The target is a terminase family protein from Gammaproteobacteria, possibly a single domain of it.

Target sequence: MKKIEITVELLNDICEKYSRALFEWQKNWKNNQFHRNRILHKGRQVGADWYFSLEALHDAMLTGRNKLFLGEMSECALDYFCGHLNIKHNEEGFFELSNGAQISFIRNLETTFSGRFGDVYISEWAWLESPKEWVDIALNITLHDRWRRTFYSSRSEQDNSGDLKYTLFAGDKVNGEPTFFDRVNGWDVPEIINVNNMIGHFECHDRWGEEILCKLNY

Starting minibinder sequence: SEEEEFLERAKRNLIERVDDYIADEEAEAEETGSEDARRNVEVLRRLRAAIAEAESIEDIYLARILAWIRAATEELRERILRLGDDIVDQ

In silico complex, binder last:
Amino acid sequence: MKKIEITVELLNDICEKYSRALFEWQKNWKNNQFHRNRILHKGRQVGADWYFSLEALHDAMLTGRNKLFLGEMSECALDYFCGHLNIKHNEEGFFELSNGAQISFIRNLETTFSGRFGDVYISEWAWLESPKEWVDIALNITLHDRWRRTFYSSRSEQDNSGDLKYTLFAGDKVNGEPTFFDRVNGWDVPEIINVNNMIGHFECHDRWGEEILCKLNY
Amino acid sequence: SEEEEFLERAKRNLIERVDDYIADEEAEAEETGSEDARRNVEVLRRLRAAIAEAESIEDIYLARILAWIRAATEELRERILRLGDDIVDQ
């Protein structure tokens, strides 16, 4: 468990990013944070992991709510989260803020935590090996209606999602409850498109995945 | 609107609680001359003003965590965090 002190400096830095550094789609998602169920169908590289790790940190600092990022694809969100804190990458992915809020990145089904609860994010759910099992875990963690759920993913050619693709890509109900649904693609993020045009110049760099795509080169 | 009514009810309940805390810290400061108690009064008065001026529940949460950071004693920090129960219950 990594302990993080909430200082005025950290709070100011996070609040400044959250108020002034958002893409237009991210502002829309900030304004729609408090829905019980949120579904984002996105293109690749639209800044989702950066945004949701920031949103989770901001809300945890303000409210003390626990946050859980689920699935093996949450590793990129973990890396951005450490970046928002200005700390080295933490491989365990378990954090406790000084106000008591716990933020966890659970990348492995074998580490299933019975009795944990909090707001959940499932990162890139369509790319997970066992997406149905991760969604079932998310529903269990968020059984009490005070907790919120966010599912975000680009489309995957994997054939292991079953009926989830009709729910989580079409914006249908989650567990019989309504959803806030949004669709974001590369044309909604002209700032990233300009960066992507520069990617050809930097593709030979060892760290291009970390710098541009927020992927870890492990 | 329901959102405006919820906000005004939350403000009223929270200000009442903060006023109780101010009275406790003022009594401590008068009785003991404690520098920590005087600082706590200042922190709480700032919190009270921020709650009164809040335009959203998020403004109230921000005011609360700032007051928590600034509080001089652990006892007041615990009280400030527990104000969150009143926000949620409204």

Every structure and every effect on binding described here came from computation, with no experimental measurement behind it.

The first trial, Leu66Gln/Leu81Thr, was computed to be strongly unfavorable. In the starting design, Leu66 on the binder's third helix rested against target Leu11, while Leu81 on the fourth helix only grazed target Asn99. The variant could not be placed reliably on the target, so its new contacts were unknown. Glutamine would bring a polar amide to a greasy leucine, and threonine is shorter, more polar and less suited to a helix than leucine. Either could have mattered. The starting design remained the reference, the best design so far and the basis for the next comparison.

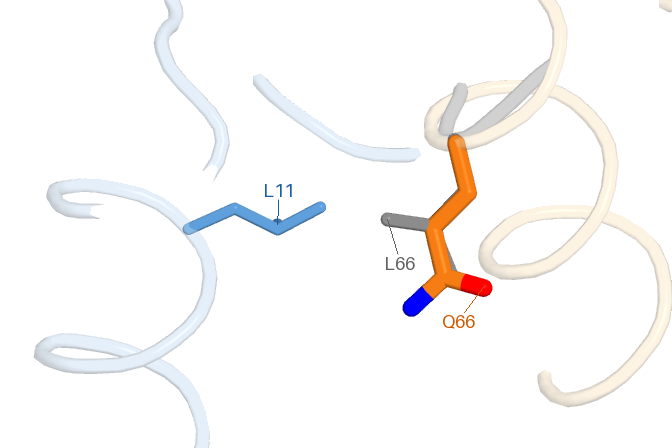
Leu66Gln overlaid on the reference pose, with the old side chain in gray, the new one in orange and target Leu11 in blue. Dashes in these pictures mark polar contacts in a single prediction; some don't hold up in repeat predictions, and the text doesn't count them.

Glu58Arg/Ile65Val came next and was computed to be unfavorable. Both positions lay on the third helix, where Glu58 brushed target His58 and Leu62, and Ile65 nestled against target Ile6 and Leu11. Again the predicted binding arrangement was uncertain. Valine keeps isoleucine's branched shape but is a carbon shorter, which may have loosened the hydrophobic fit, while arginine reversed the charge at the edge of the interface. The trial could not separate these effects, and neither substitution was kept.

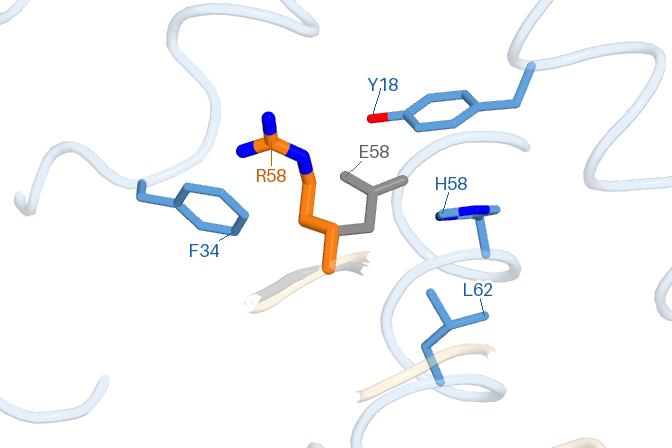
Glu58Arg overlaid on the reference pose, with target Tyr18, Phe34, His58 and Leu62.

For Trp68Phe, the computed effect was favorable. Trp68, on the third helix, had lain against the target loop residues Ser98 and Asn99, and phenylalanine kept the same partners. Tryptophan's larger ring system and its NH group were evidently dispensable here. A compact, nonpolar ring may have settled more easily against this loop, although the contacts alone did not reveal the reason. The Phe68 design became the reference.

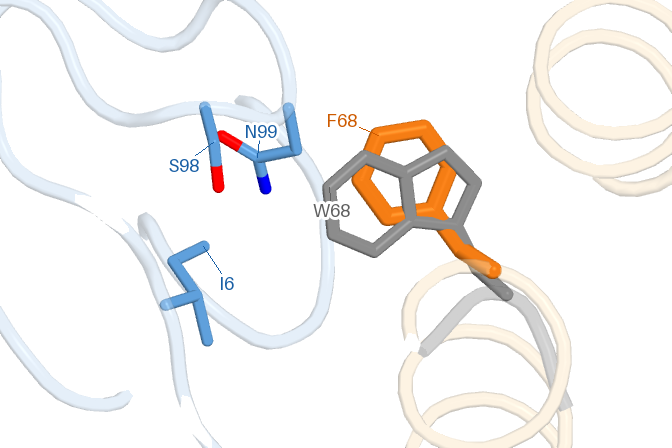
Trp68Phe with target Ile6, Ser98 and Asn99.

Arg64Ile, by contrast, was computed to be highly unfavorable. In the reference, Arg64 reached from the third helix to hydrogen-bond with the backbone of target Leu62 and Thr63. With isoleucine, the model no longer settled on a dependable complex. Arginine's long side chain ends in hydrogen-bond donors well suited to backbone carbonyl oxygens, whereas isoleucine is short and has no such donors. Since this was the only substitution, the result suggested that the polar link helped hold the binder in position. Arg64 stayed.

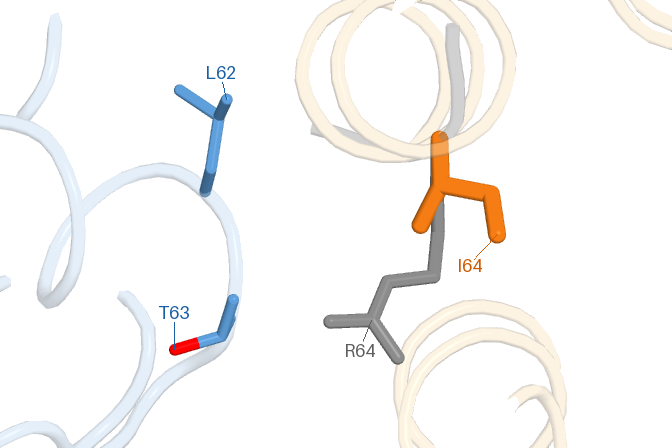
Arg64Ile overlaid on the reference pose, with target Leu62 and Thr63.

The trial of Arg77Lys was computed to be essentially neutral. Position 77 lay on the fourth helix, and neither side chain made lasting contact with the target. Both are long, positively charged and comfortable in a helix, so the exchange probably altered little that the target could sense. The reference was unchanged.

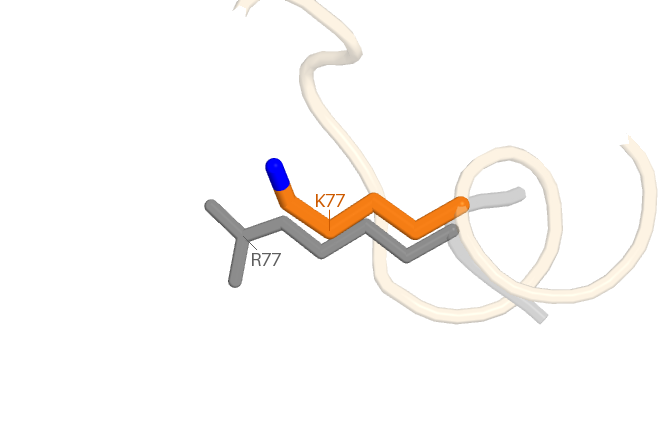
Arg77Lys, with no target residue near enough to be drawn.

Glu58Ser/Tyr61Lys was computed to be very unfavorable. In the reference, Glu58 leaned on target Leu62, and Tyr61, about a turn further along the third helix, covered target Leu62 and Thr63. The variant had no trustworthy placement. Serine lacks the carbon stretch through which glutamate can touch a leucine, and lysine replaces a broad ring with a flexible, charged chain. Together they may have stripped too much cover from target Leu62, and the pair was discarded.

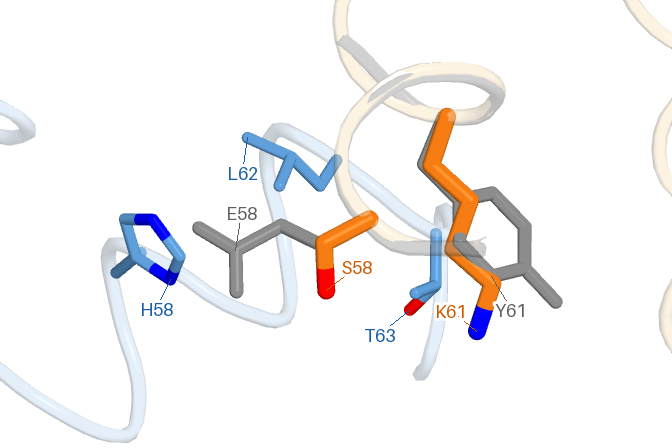
Glu58Ser/Tyr61Lys overlaid on the reference pose, with target His58, Leu62 and Thr63.

Tested alone, Glu58Leu was also computed to be strongly unfavorable. Because Glu58 touched target Leu62, a hydrophobic replacement might have seemed a natural fit, yet the binder's position became uncertain. The old contact did not explain this. Arginine, serine and leucine had now all appeared here in poorer designs, and all lacked glutamate's negative charge, so that charge may have mattered to the binder or its surroundings. Only the leucine result isolated the position. Glu58 was retained.

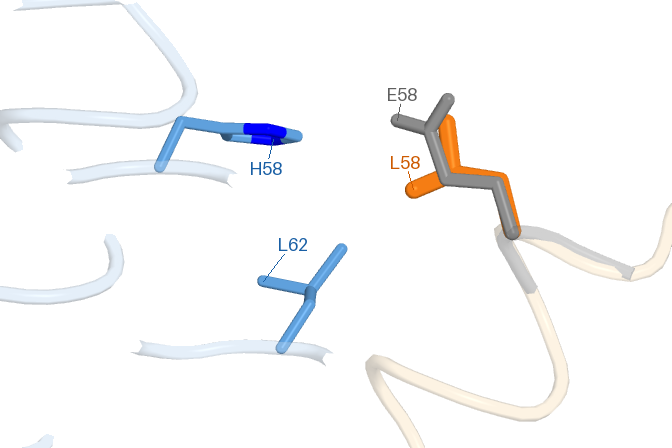
Glu58Leu overlaid on the reference pose, with target His58 and Leu62.

A large unfavorable effect was computed for Tyr61Met/Ile65Arg. These neighbors on one face of the third helix had bridged two parts of the target, with Tyr61 on Leu62 and Thr63, and Ile65 on Ile6 and Leu11. No convincing complex emerged for the variant. Methionine is hydrophobic but lacks a flat ring, and arginine would carry a charge into a nonpolar patch, where shedding its surrounding water is costly. Both were plausible causes, and the reference stood.

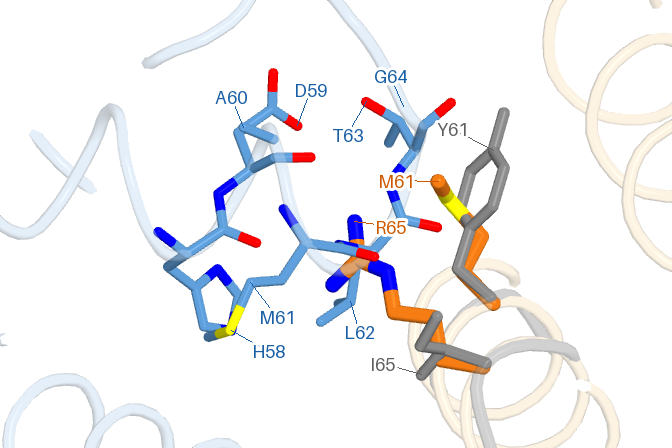
Tyr61Met/Ile65Arg overlaid on the reference pose, with the target stretch from His58 to Gly64.

Ile69Leu was computed to be markedly unfavorable. Ile69, late in the third helix, had fitted against target Ile6, Thr7 and Val8, whereas leucine touched only Ile6. The disturbance also spread, as binder Arg64 lost its hydrogen bond to the backbone of target Thr63 and binder Ile65 lost contact with target Ile6. Leucine and isoleucine contain the same atoms, but leucine branches one carbon further from the backbone. That difference in shape apparently shifted the way the helix sat, showing why a chemically conservative substitution need not be structurally mild. Ile69 was kept.

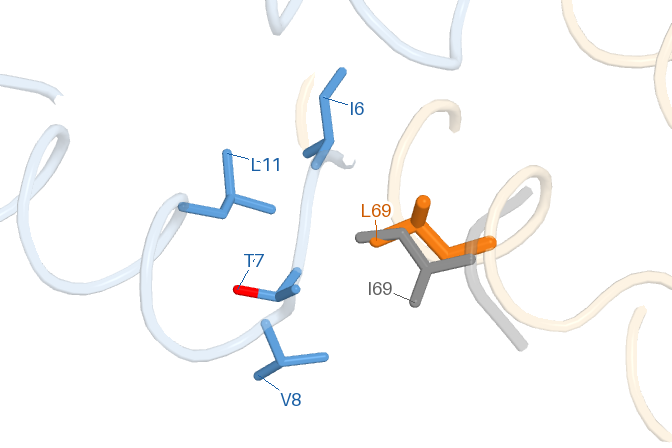
Ile69Leu with target Ile6, Thr7, Val8 and Leu11.

The pair Phe68Tyr/Gln90Asp was computed to be strongly unfavorable. Phe68 had rested on target Ser98 and Asn99, while tyrosine instead formed a hydrogen bond to the backbone of Ser98. Position 90, at the binder's C-terminus, had no persistent target contact as either residue. A new hydrogen bond is not automatically a gain, since its partners must give up water and may pull a ring out of its best position. That would fit the earlier preference for phenylalanine over tryptophan, which also carries a donor, but the added charge of Asp90 could not be excluded as a cause. Neither substitution was adopted.

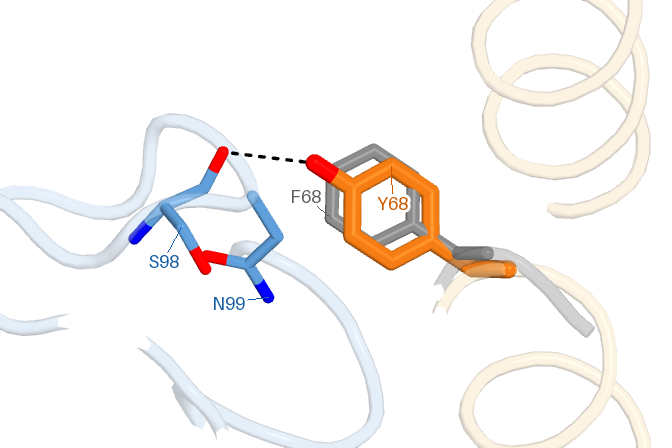
Phe68Tyr with target Ser98 and Asn99.

With Ile69Val/Gln90Leu, the computed outcome was again very unfavorable. Ile69 had engaged target Ile6, Thr7 and Val8, and Gln90 had no stable partner on the target. The variant's binding arrangement was too uncertain to read. Valine preserves the branching of isoleucine but has less reach, so, taken with the leucine result, it suggested that position 69 needed both the shape and the length of isoleucine. Leu90 might also have contributed, and the reference did not change.

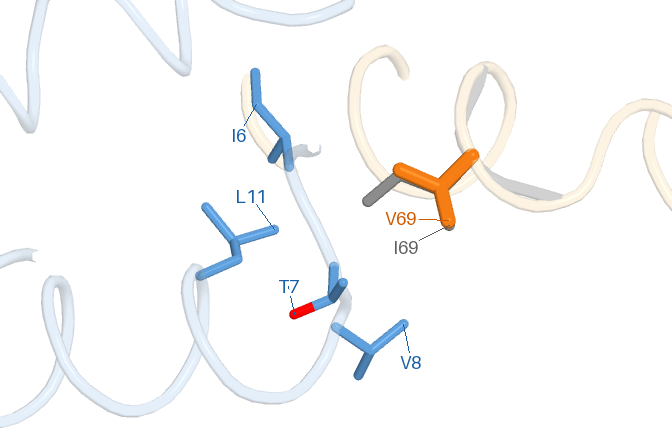
Ile69Val overlaid on the reference pose, with target Ile6, Thr7, Val8 and Leu11.

Arg77Lys/Gly84Thr was computed to be favorable. Both positions lay on the fourth helix, and neither had a steady hold on the target before or after, so direct contacts did not account for the gain. Arg77Lys alone had been neutral in the same reference, which pointed to Thr84, acting alone or together with Lys77. Glycine is unusually flexible within a helix, and replacing it may have steadied the binder's fold. Both substitutions were carried into the new reference.

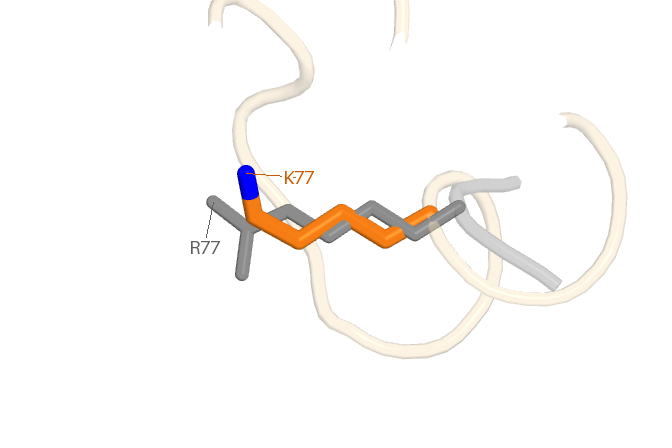
Arg77Lys, with no target residue within drawing distance.

Computation rated Tyr61His unfavorable. Histidine still touched target Leu62 and Thr63, as tyrosine had, but the surrounding interface rearranged. Binder Ile65 left target Ile6 and Leu11 for target Met61 and Leu62, and binder Arg64 lost its hydrogen bond to the backbone of target Thr63. The smaller, more polar ring may have let the third helix slide away from its earlier seat. Keeping a residue's own partners was thus no guarantee that its neighbors kept theirs. Tyr61 remained.

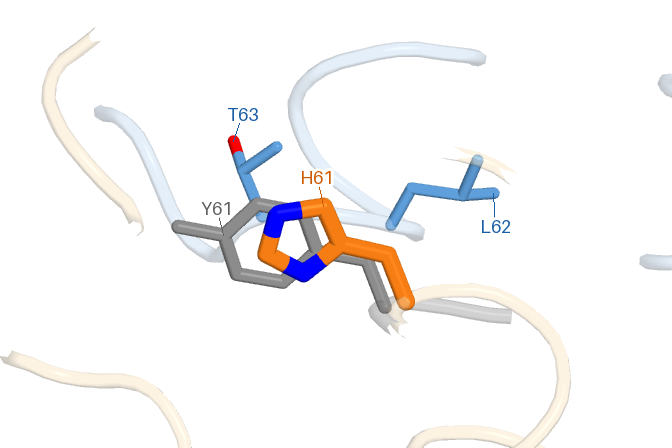
Tyr61His with target Leu62 and Thr63.

Ile65Val/Leu81Ser was computed to be highly unfavorable. Valine kept contact with target Leu11 and picked up target Leu62, but lost the contact that Ile65 had made with target Ile6. Leu81, which in this reference lay against target Asn99, became a serine with no lasting target contact. Shortening both side chains probably left gaps at separate parts of the interface, and serine may also have weakened the fourth helix. Val65 and a small polar residue at 81 had each appeared in poorer designs before, though never alone. Both substitutions were dropped.

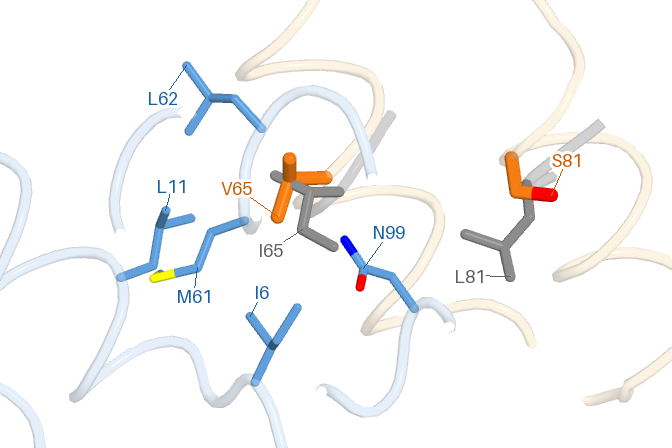
Ile65Val/Leu81Ser with target Ile6, Leu11, Met61, Leu62 and Asn99.

The effect of Tyr61Phe was computed to be unfavorable. Phenylalanine lay against target Leu62 and Thr63 just as tyrosine had, so the contacts offered no clear explanation. The only chemical difference was the hydroxyl group, whose extra reach or polarity may have suited the site, although no hydrogen bond from it to the target was seen. Since histidine had also fallen short, an aromatic ring alone did not appear sufficient. The reference kept Tyr61.

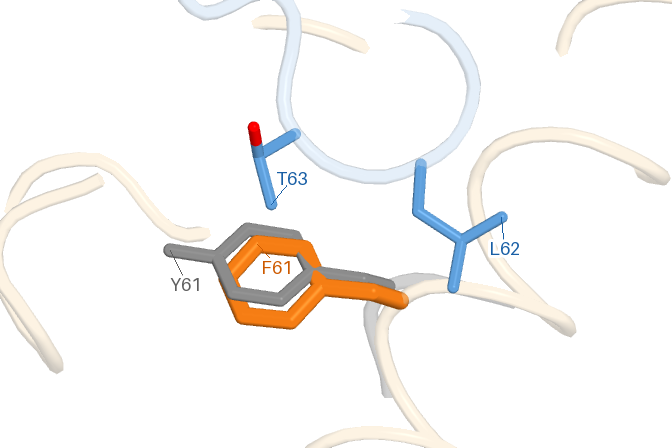
Tyr61Phe with target Leu62 and Thr63.

For Arg70Glu/Ala72Gly, the computed result was favorable. Position 70 lay near the end of the third helix and position 72 in the following loop, and neither engaged the target consistently in either design. The benefit was therefore presumably indirect. Glycine can adopt backbone angles that ease a turn between helices, and exchanging arginine for glutamate altered the binder's charge balance. Neither substitution was tested alone, so the credit belonged to the pair, which entered the reference.

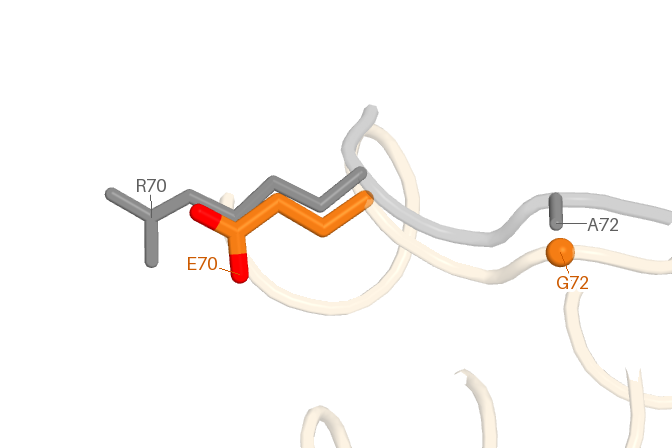
Arg70Glu/Ala72Gly, with no target residue close enough to be shown.

Tyr61His/Leu66Ala was computed to be strongly unfavorable. Tyr61 had covered target Leu62 and Thr63, and Leu66 had pressed against target Leu11, but the variant could not be positioned with any assurance. Histidine alone had already been unfavorable in an earlier reference. Alanine's methyl group probably could not replace leucine's reach toward target Leu11, which may have deepened the loss. The pair was not kept.

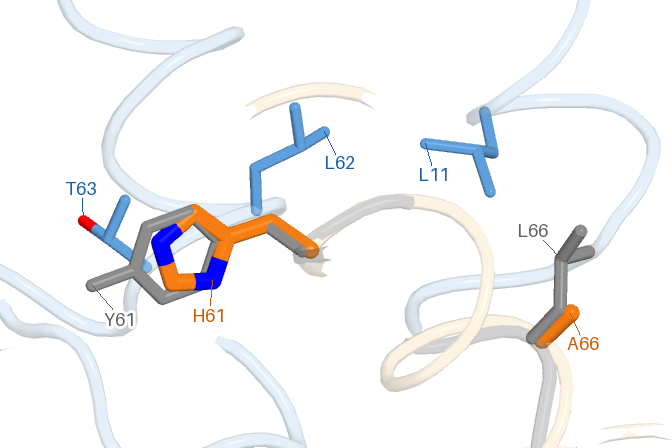
Tyr61His/Leu66Ala overlaid on the reference pose, with target Leu11, Leu62 and Thr63.

The best design overall carried Trp68Phe/Arg70Glu/Ala72Gly/Arg77Lys/Gly84Thr. It was computed to be far more favorable than the starting design, and its interface was predicted with confidence.

Final minibinder sequence: SEEEEFLERAKRNLIERVDDYIADEEAEAEETGSEDARRNVEVLRRLRAAIAEAESIEDIYLARILAFIEAGTEELKERILRLTDDIVDQ

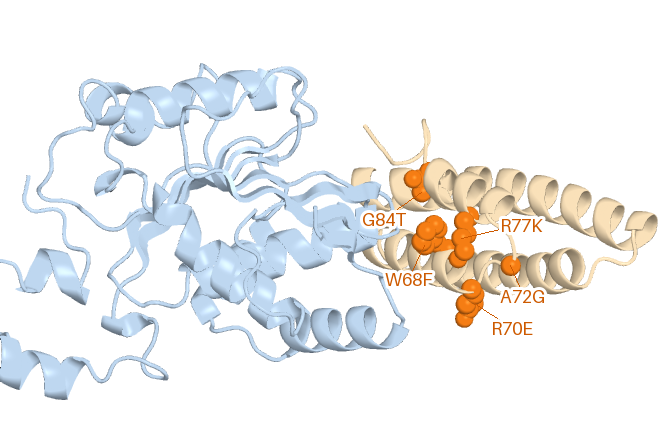
The whole final complex, with the target in pale blue, the binder in pale orange and the side chains that differ from the start as orange spheres.

Against this target, the predictions favored a closely fitted hydrophobic face on the binder's third helix. Binder Ile65 and Ile69 met the patch formed by target Ile6, Val8 and Leu11, while binder Leu66 and the untested Leu62 added cover on target Leu11. At target Leu62 and Thr63, the preferred arrangement was Tyr61 for packing, Arg64 for hydrogen bonds to the backbone, and Glu58 alongside. The target's Ser98 and Asn99 loop was best served by the plain ring of Phe68, with Leu81 supporting it from the fourth helix.

The predictions argued against reshaping Ile69, removing Arg64's donors, making position 58 hydrophobic or replacing Tyr61, even with another ring. Shorter or polar residues at 65, 66 and 81, and tyrosine at 68, also looked best avoided, though that evidence came from paired substitutions. Beyond Phe68, the computed gains came from positions without steady target contacts, so the favored approach was to preserve these interface side chains while refining the helices and loop that held them.